Side-chain changes in a nanobody modelled against D-aminoacyl-tRNA deacylase

A glutamate, set in a helix between a tyrosine and an arginine, marked the site examined here on a bacterial D-aminoacyl-tRNA deacylase. The binder was a 126-residue nanobody. Every structure and every effect on binding was computed, and none was measured.

Target sequence: MRAFVQRVTQASVAVAKEDYERSIEQGFLIFFGVSAFDTEEDYQFILRKIKSLRIFSDEDGKMNLSLKQVNGEILLVSQFTLYGSVKNNNRPSFTNSANPTMATMYYERLISDLSLDYTVKTGIFGADMKVSLLNDGPVSILIDSKEA

Starting nanobody: QVQLVESGGGLVQAGDSLRLSCAASGRTDGILVYAWFRQAPGKEREFVAAISRYGVWTYYADSVRGRFTISKDNAKNTVNLRMNSLKSEDTAIYYCAASYGGPVRELPSPSEYDYWGQGTQVTVSS

Residues were numbered sequentially along each chain, without an antibody numbering scheme. Each step was made on the running best and compared with it. At first this was the starting nanobody, which could not be placed reliably on the target.

The first step, R53K in CDR2, was predicted to stabilize the complex and became the running best. A defined pose emerged, in which the backbone of the binder's Lys53 hydrogen-bonded to the target's Glu108. Either residue could supply a backbone bond and a positive charge, so this contact did not explain the preference for lysine.

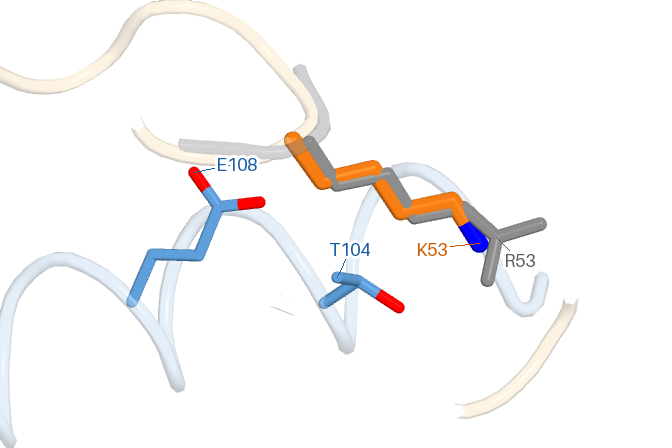
R53K beside the target's Thr104 and Glu108, with the old side chain in gray, the new one in orange and target residues in blue. Each close-up shows one of several predicted models, with close polar atoms joined by dashes; the text counts only contacts that most of the models share.

G102F, in CDR3, had a strongly negative predicted effect and was discarded. The binder's Gly102 had only grazed the target's Ile111, Val120 and Thr122, and with phenylalanine the pose became uncertain. The loop may have depended on the small size or backbone freedom of glycine.

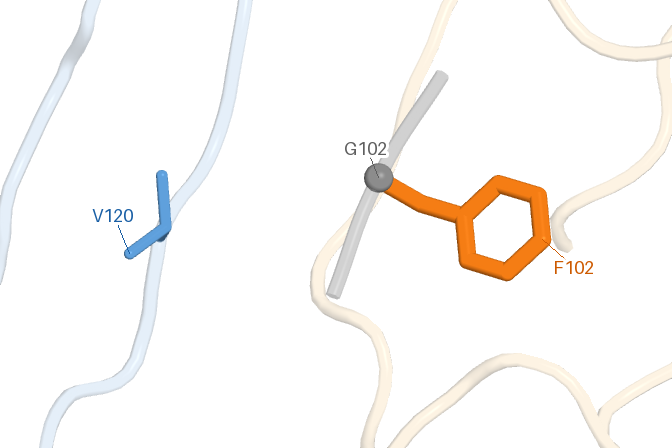
G102F near the target's Val120.

Y100L, also in CDR3, was predicted to stabilize the complex and was carried forward. The binder's Tyr100 had packed against the target's Glu18, Tyr20 and Ile124 and hydrogen-bonded to Glu18. Leucine kept the packing without that bond, while the backbone of the binder's Gly102 gained hydrogen bonds to the target's Arg22 and Thr122. The binder's Leu32 traded the target's Tyr107 for Ile111, its Val104 left the target's Ser112, and its Arg105 lost a bond to the target's Tyr118 backbone. The smaller side chain may have let CDR3 settle more favorably against the target's strands.

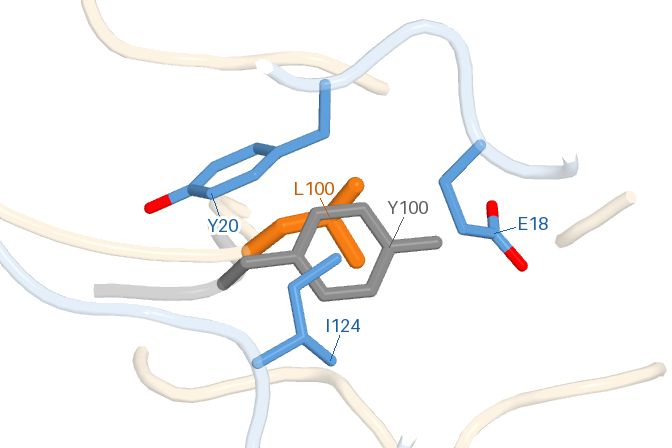
Y100L with the target's Glu18, Tyr20 and Ile124.

Together, K53R and R105L were predicted to destabilize the complex greatly, and neither was kept. No reliable pose remained. The binder's Lys53 had by then only brushed the target's Glu108, whereas Arg105, in CDR3, had hydrogen-bonded to the backbone of the target's Ser115 and Leu116. A leucine side chain could not make such bonds, but the step also undid an earlier favorable change, so either could have been responsible.

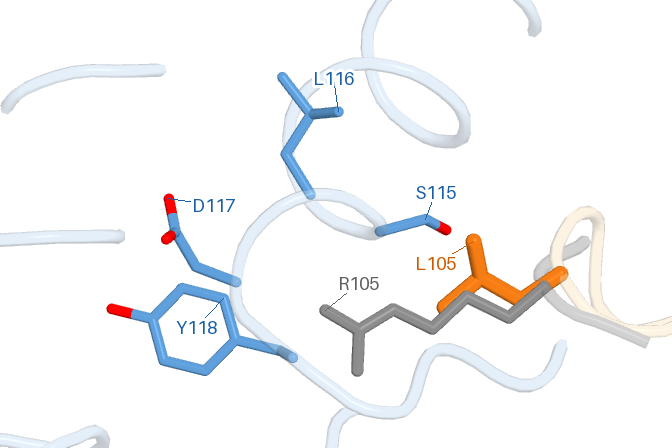
R105L beside the target's Ser115, Leu116, Asp117 and Tyr118.

For D29K with R105L, the predicted effect was strongly negative, and the running best stood. The binder's Asp29, in CDR1, had made only glancing contact with the target's Phe125, and the variant had no dependable placement. The recurrence of R105L suggested that the arginine's hydrogen bonds mattered, although the charge reversal at position 29 could not be excluded as a cause.

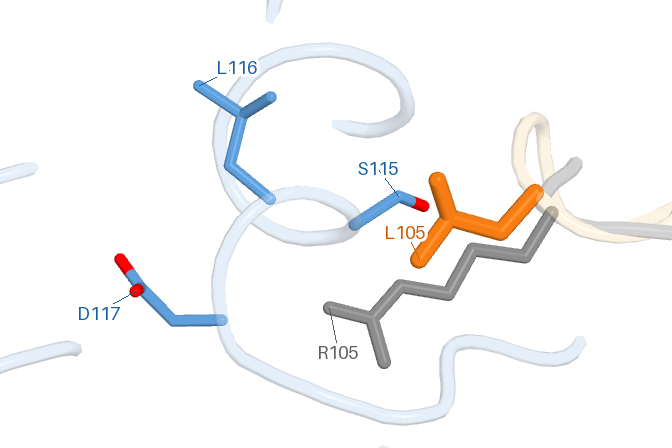
R105L near the target's Ser115, Leu116 and Asp117.

The next step combined Y54W and G102N, which were predicted to destabilize the complex markedly and were set aside. The binder's Tyr54, in CDR2, had lain against Thr101, Thr104, Met105 and Glu108 of the target helix, with its backbone bonded to Glu108. Its Gly102 had bonded to the target's Arg22 and Thr122. With both residues enlarged, the pose was unresolved, and crowding at either position was plausible.

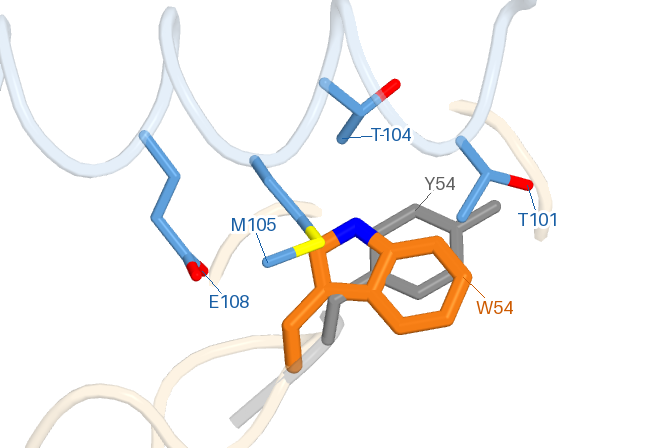
Y54W with the target's Thr101, Thr104, Met105 and Glu108.

Y54V with L100Y gave a large negative predicted effect and was not retained. Again the model could not settle on a pose. Valine was probably too short to cover the helix as the binder's Tyr54 had, while tyrosine displaced the leucine preferred against the target's Glu18, Tyr20 and Ile124. Because an earlier design had held a pose with Tyr100, the change at position 54 probably contributed.

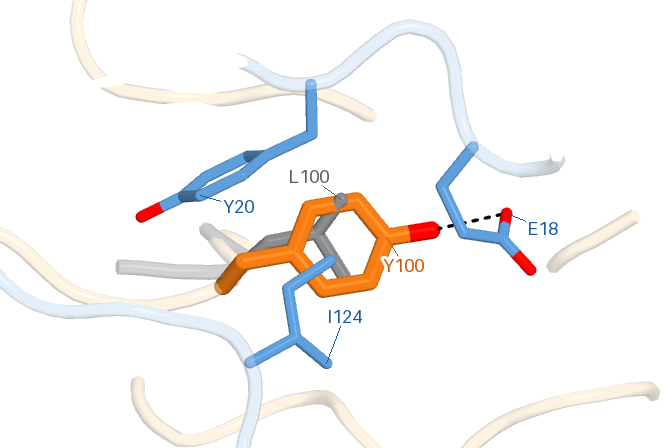
L100Y with the target's Glu18, Tyr20 and Ile124.

V56H, in CDR2, was predicted to destabilize the complex severely and was dropped. The binder's Val56 had packed against the target's Met105, Glu108 and Arg109, and histidine left the binding mode undefined. A compact hydrocarbon probably suited the nonpolar stretches of these long side chains better than a larger, polar ring.

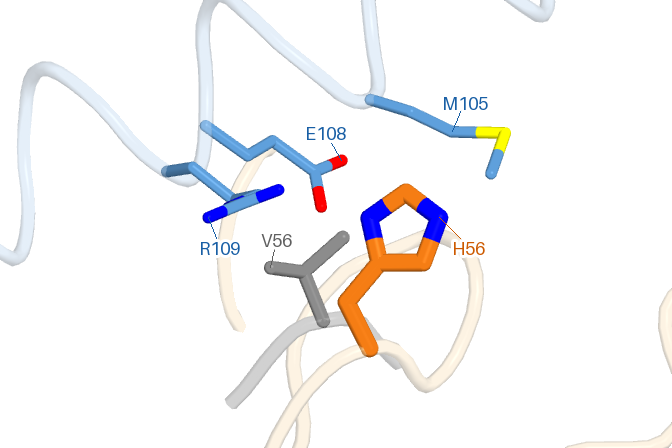
V56H beside the target's Met105, Glu108 and Arg109.

The predicted effect of S52T, another CDR2 change, was negative, so serine stayed. Both residues hydrogen-bonded to and packed against the target's Glu108. With threonine, however, the binder's Trp57 lost its bond to the Glu108 backbone, and its Gly102 lost the bond to the target's Arg22. The added methyl group may have nudged the nanobody out of its closest fit.

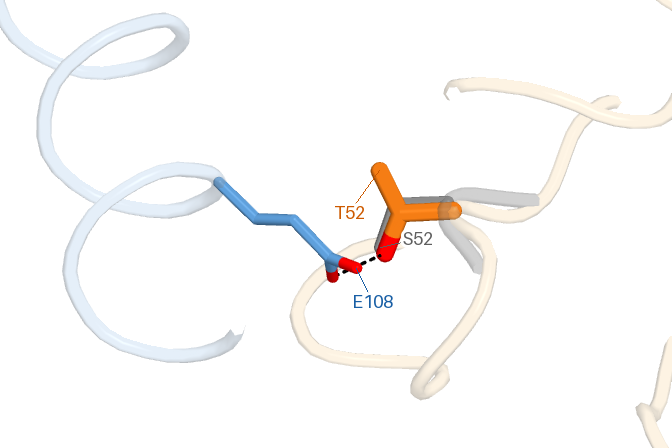
S52T at the target's Glu108.

G102F, now made on the design carrying Leu100, was predicted to destabilize the complex greatly and was not adopted. The glycine backbone had hydrogen-bonded to the target's Arg22 and Thr122, whereas the variant had no trustworthy pose. The same result on a different background strengthened the inference that this part of CDR3 accommodated bulk poorly.

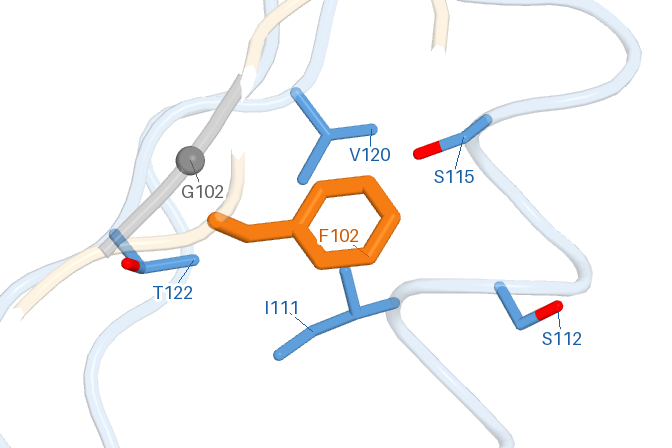
G102F among the target's Ile111, Ser112, Ser115, Val120 and Thr122.

L100Y with R105S had a negative predicted effect, leaving the running best unchanged. The binder's Tyr100 kept the packing and regained its hydrogen bond to the target's Glu18, but Ser105 made no lasting contact where arginine had reached the target's Ser115 and Leu116. The binder's Gly102 lost its bonds to the target's Arg22 and Thr122, and its Leu32 returned from the target's Ile111 to Tyr107. This largely reversed the shifts seen with Y100L, so tyrosine alone might have explained the decline. Arg105 was evidently not required for a pose.

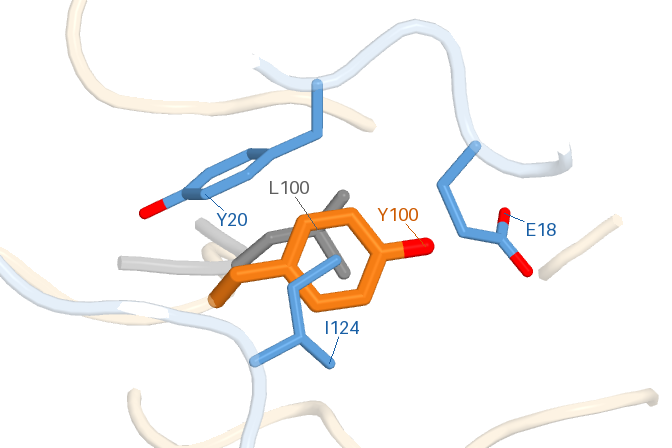
L100Y against the target's Glu18, Tyr20 and Ile124.

L32Y, in CDR1, was predicted to destabilize the complex strongly and was rejected. The binder's Leu32 had packed against the target's Ile111, and no credible pose was obtained with tyrosine. A rigid aromatic ring may have fitted this part of the helix less well than a branched aliphatic chain.

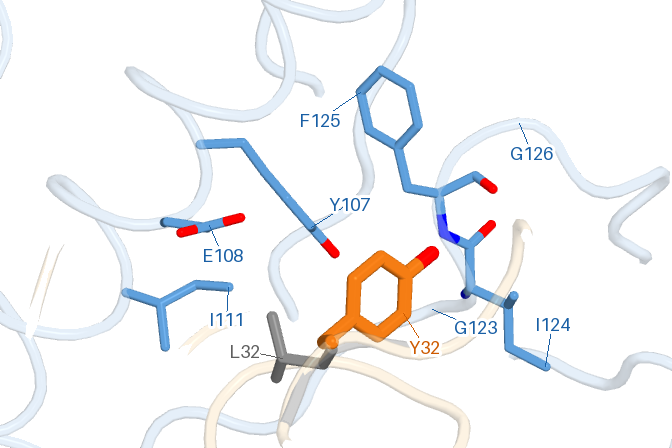
L32Y, laid onto the earlier design's pose, with the target's Tyr107, Glu108, Ile111 and Gly123 to Gly126.

G30R with P103A was predicted to stabilize the complex greatly, and the pair entered the running best. In CDR1, Gly30 had scarcely reached the target's Ile124 and Phe125, whereas Arg30 formed a salt bridge with the target's Glu18 and packed against Ile124 and Ala127. In CDR3, Ala103 only skimmed the target, as proline had. The binder's Leu32 shifted from the target's Ile111 to Tyr107 and Glu108, its Val104 moved from Ile111 to the target's Ser115, and its Gly102 lost the bond to the target's Arg22. Arginine's charged tip and long nonpolar stem offered the most direct explanation, but removing proline could also have relaxed CDR3, and neither change was tested alone.

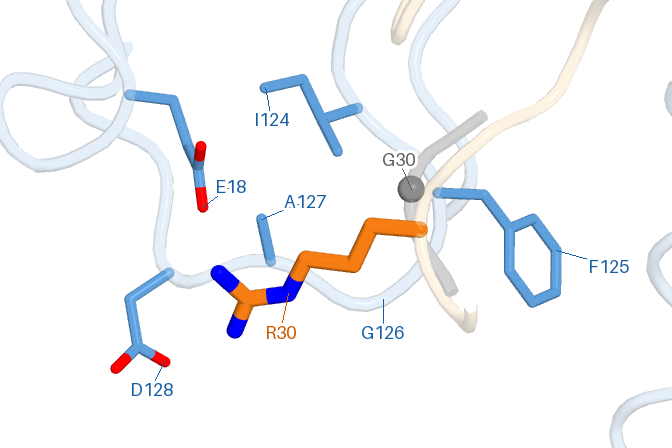
G30R with the target's Glu18 and Ile124 to Asp128.

For L32M with V104P, the predicted effect was strongly negative, and both were discarded. The binder's Met32 kept leucine's contacts with the target's Tyr107 and Glu108 and added Thr104. Its Pro104 packed on the target's Ser115 as valine had, and its Ala103 gained packing on the target's Val120. The binder's Arg105, however, lost the backbone bond and packing it had with the target's Tyr118 in the running best. Proline may have distorted the neighboring loop, although methionine could also have contributed.

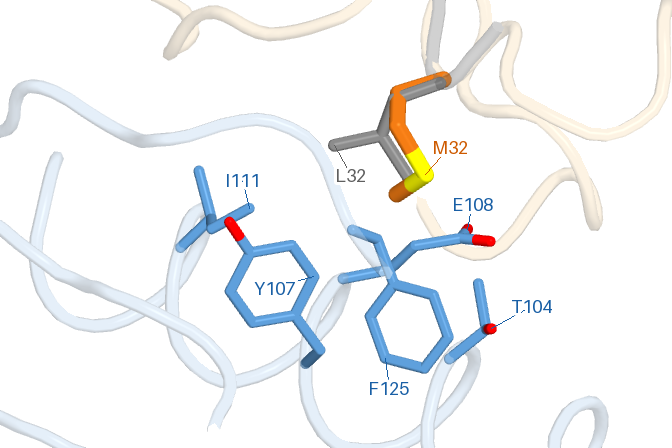
L32M with the target's Thr104, Tyr107, Glu108, Ile111 and Phe125.

W57F with G102F was predicted to destabilize the complex substantially and was not carried forward. In CDR2, Trp57 had packed against the target's Glu108 and Ser112 and hydrogen-bonded to the Glu108 backbone. Phenylalanine, lacking the indole NH, kept only the Ser112 packing. The binder's Phe102 retained the backbone bond to the target's Thr122 and packed on Ile111, and its Arg27 gained a salt bridge with the target's Glu18. These additions did not compensate, and the cost could not be divided between the changes.

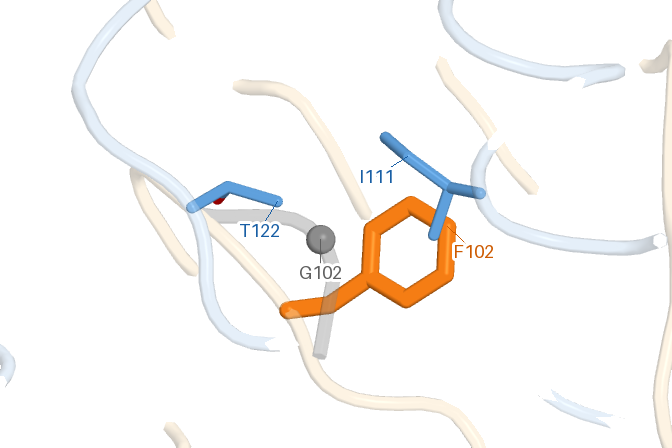
G102F with the target's Ile111 and Thr122.

L32W had a large negative predicted effect, and leucine was retained. The binder's Trp32 packed against the target's Ile111 instead of Tyr107 and Glu108. Its Gly102 gained backbone bonds to the target's Tyr20 and Thr122, while its Leu100 lost contact with Tyr20. As with tyrosine, the ring may have been too bulky, here rearranging the interface rather than leaving it undefined.

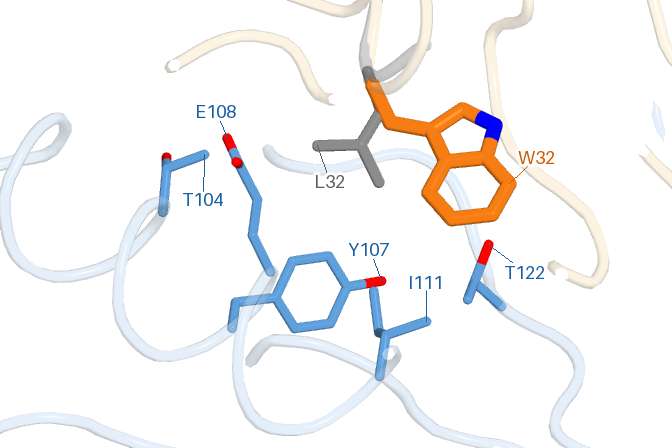
L32W with the target's Thr104, Tyr107, Glu108, Ile111 and Thr122.

The best design overall carried G30R, R53K, Y100L and P103A. It had a confidently modelled interface and was predicted to form a far more stable complex than the starting nanobody.

Final nanobody: QVQLVESGGGLVQAGDSLRLSCAASGRTDRILVYAWFRQAPGKEREFVAAISKYGVWTYYADSVRGRFTISKDNAKNTVNLRMNSLKSEDTAIYYCAASLGGAVRELPSPSEYDYWGQGTQVTVSS

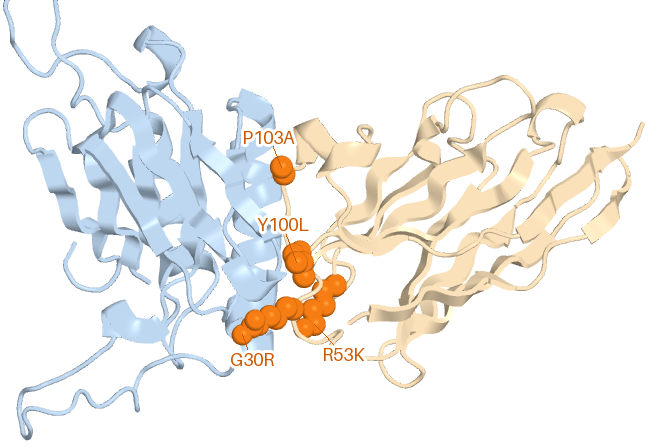
The final complex, with the target in pale blue, the binder in pale orange and side chains that differ from the start as orange spheres.

On the target helix, the predictions favored a close fit around Glu108. The binder supplied a small hydroxyl side chain at Ser52, an aromatic ring at Tyr54, a compact hydrophobe at Val56, a hydrogen-bonding indole at Trp57 and an aliphatic chain at Leu32. Lysine was preferred to arginine at position 53, for reasons the contacts left open.

Beside the helix, the favored design met the target's Glu18 with a salt bridge from Arg30 and a hydrogen bond from Tyr115, and packed Leu100 against the target's Tyr20 and Ile124. The binder's Gly102 bonded through its backbone to the target's Thr122, and its Glu112, never varied, paired with the target's Arg22. Its Val104 rested on the target's Ser115, while its Arg105 donated hydrogen bonds to the backbone of the target's Ser115, Leu116 and Tyr118.

The predictions disfavored aromatic rings at binder positions 32 and 102, tyrosine at 100, histidine at 56 and even an added methyl at 52. Replacements of the binder's Tyr54, Trp57, Val104 and Arg105 also fared poorly, though only ever in combination with other changes. New contacts alone did not ensure a predicted gain, particularly when established ones were lost.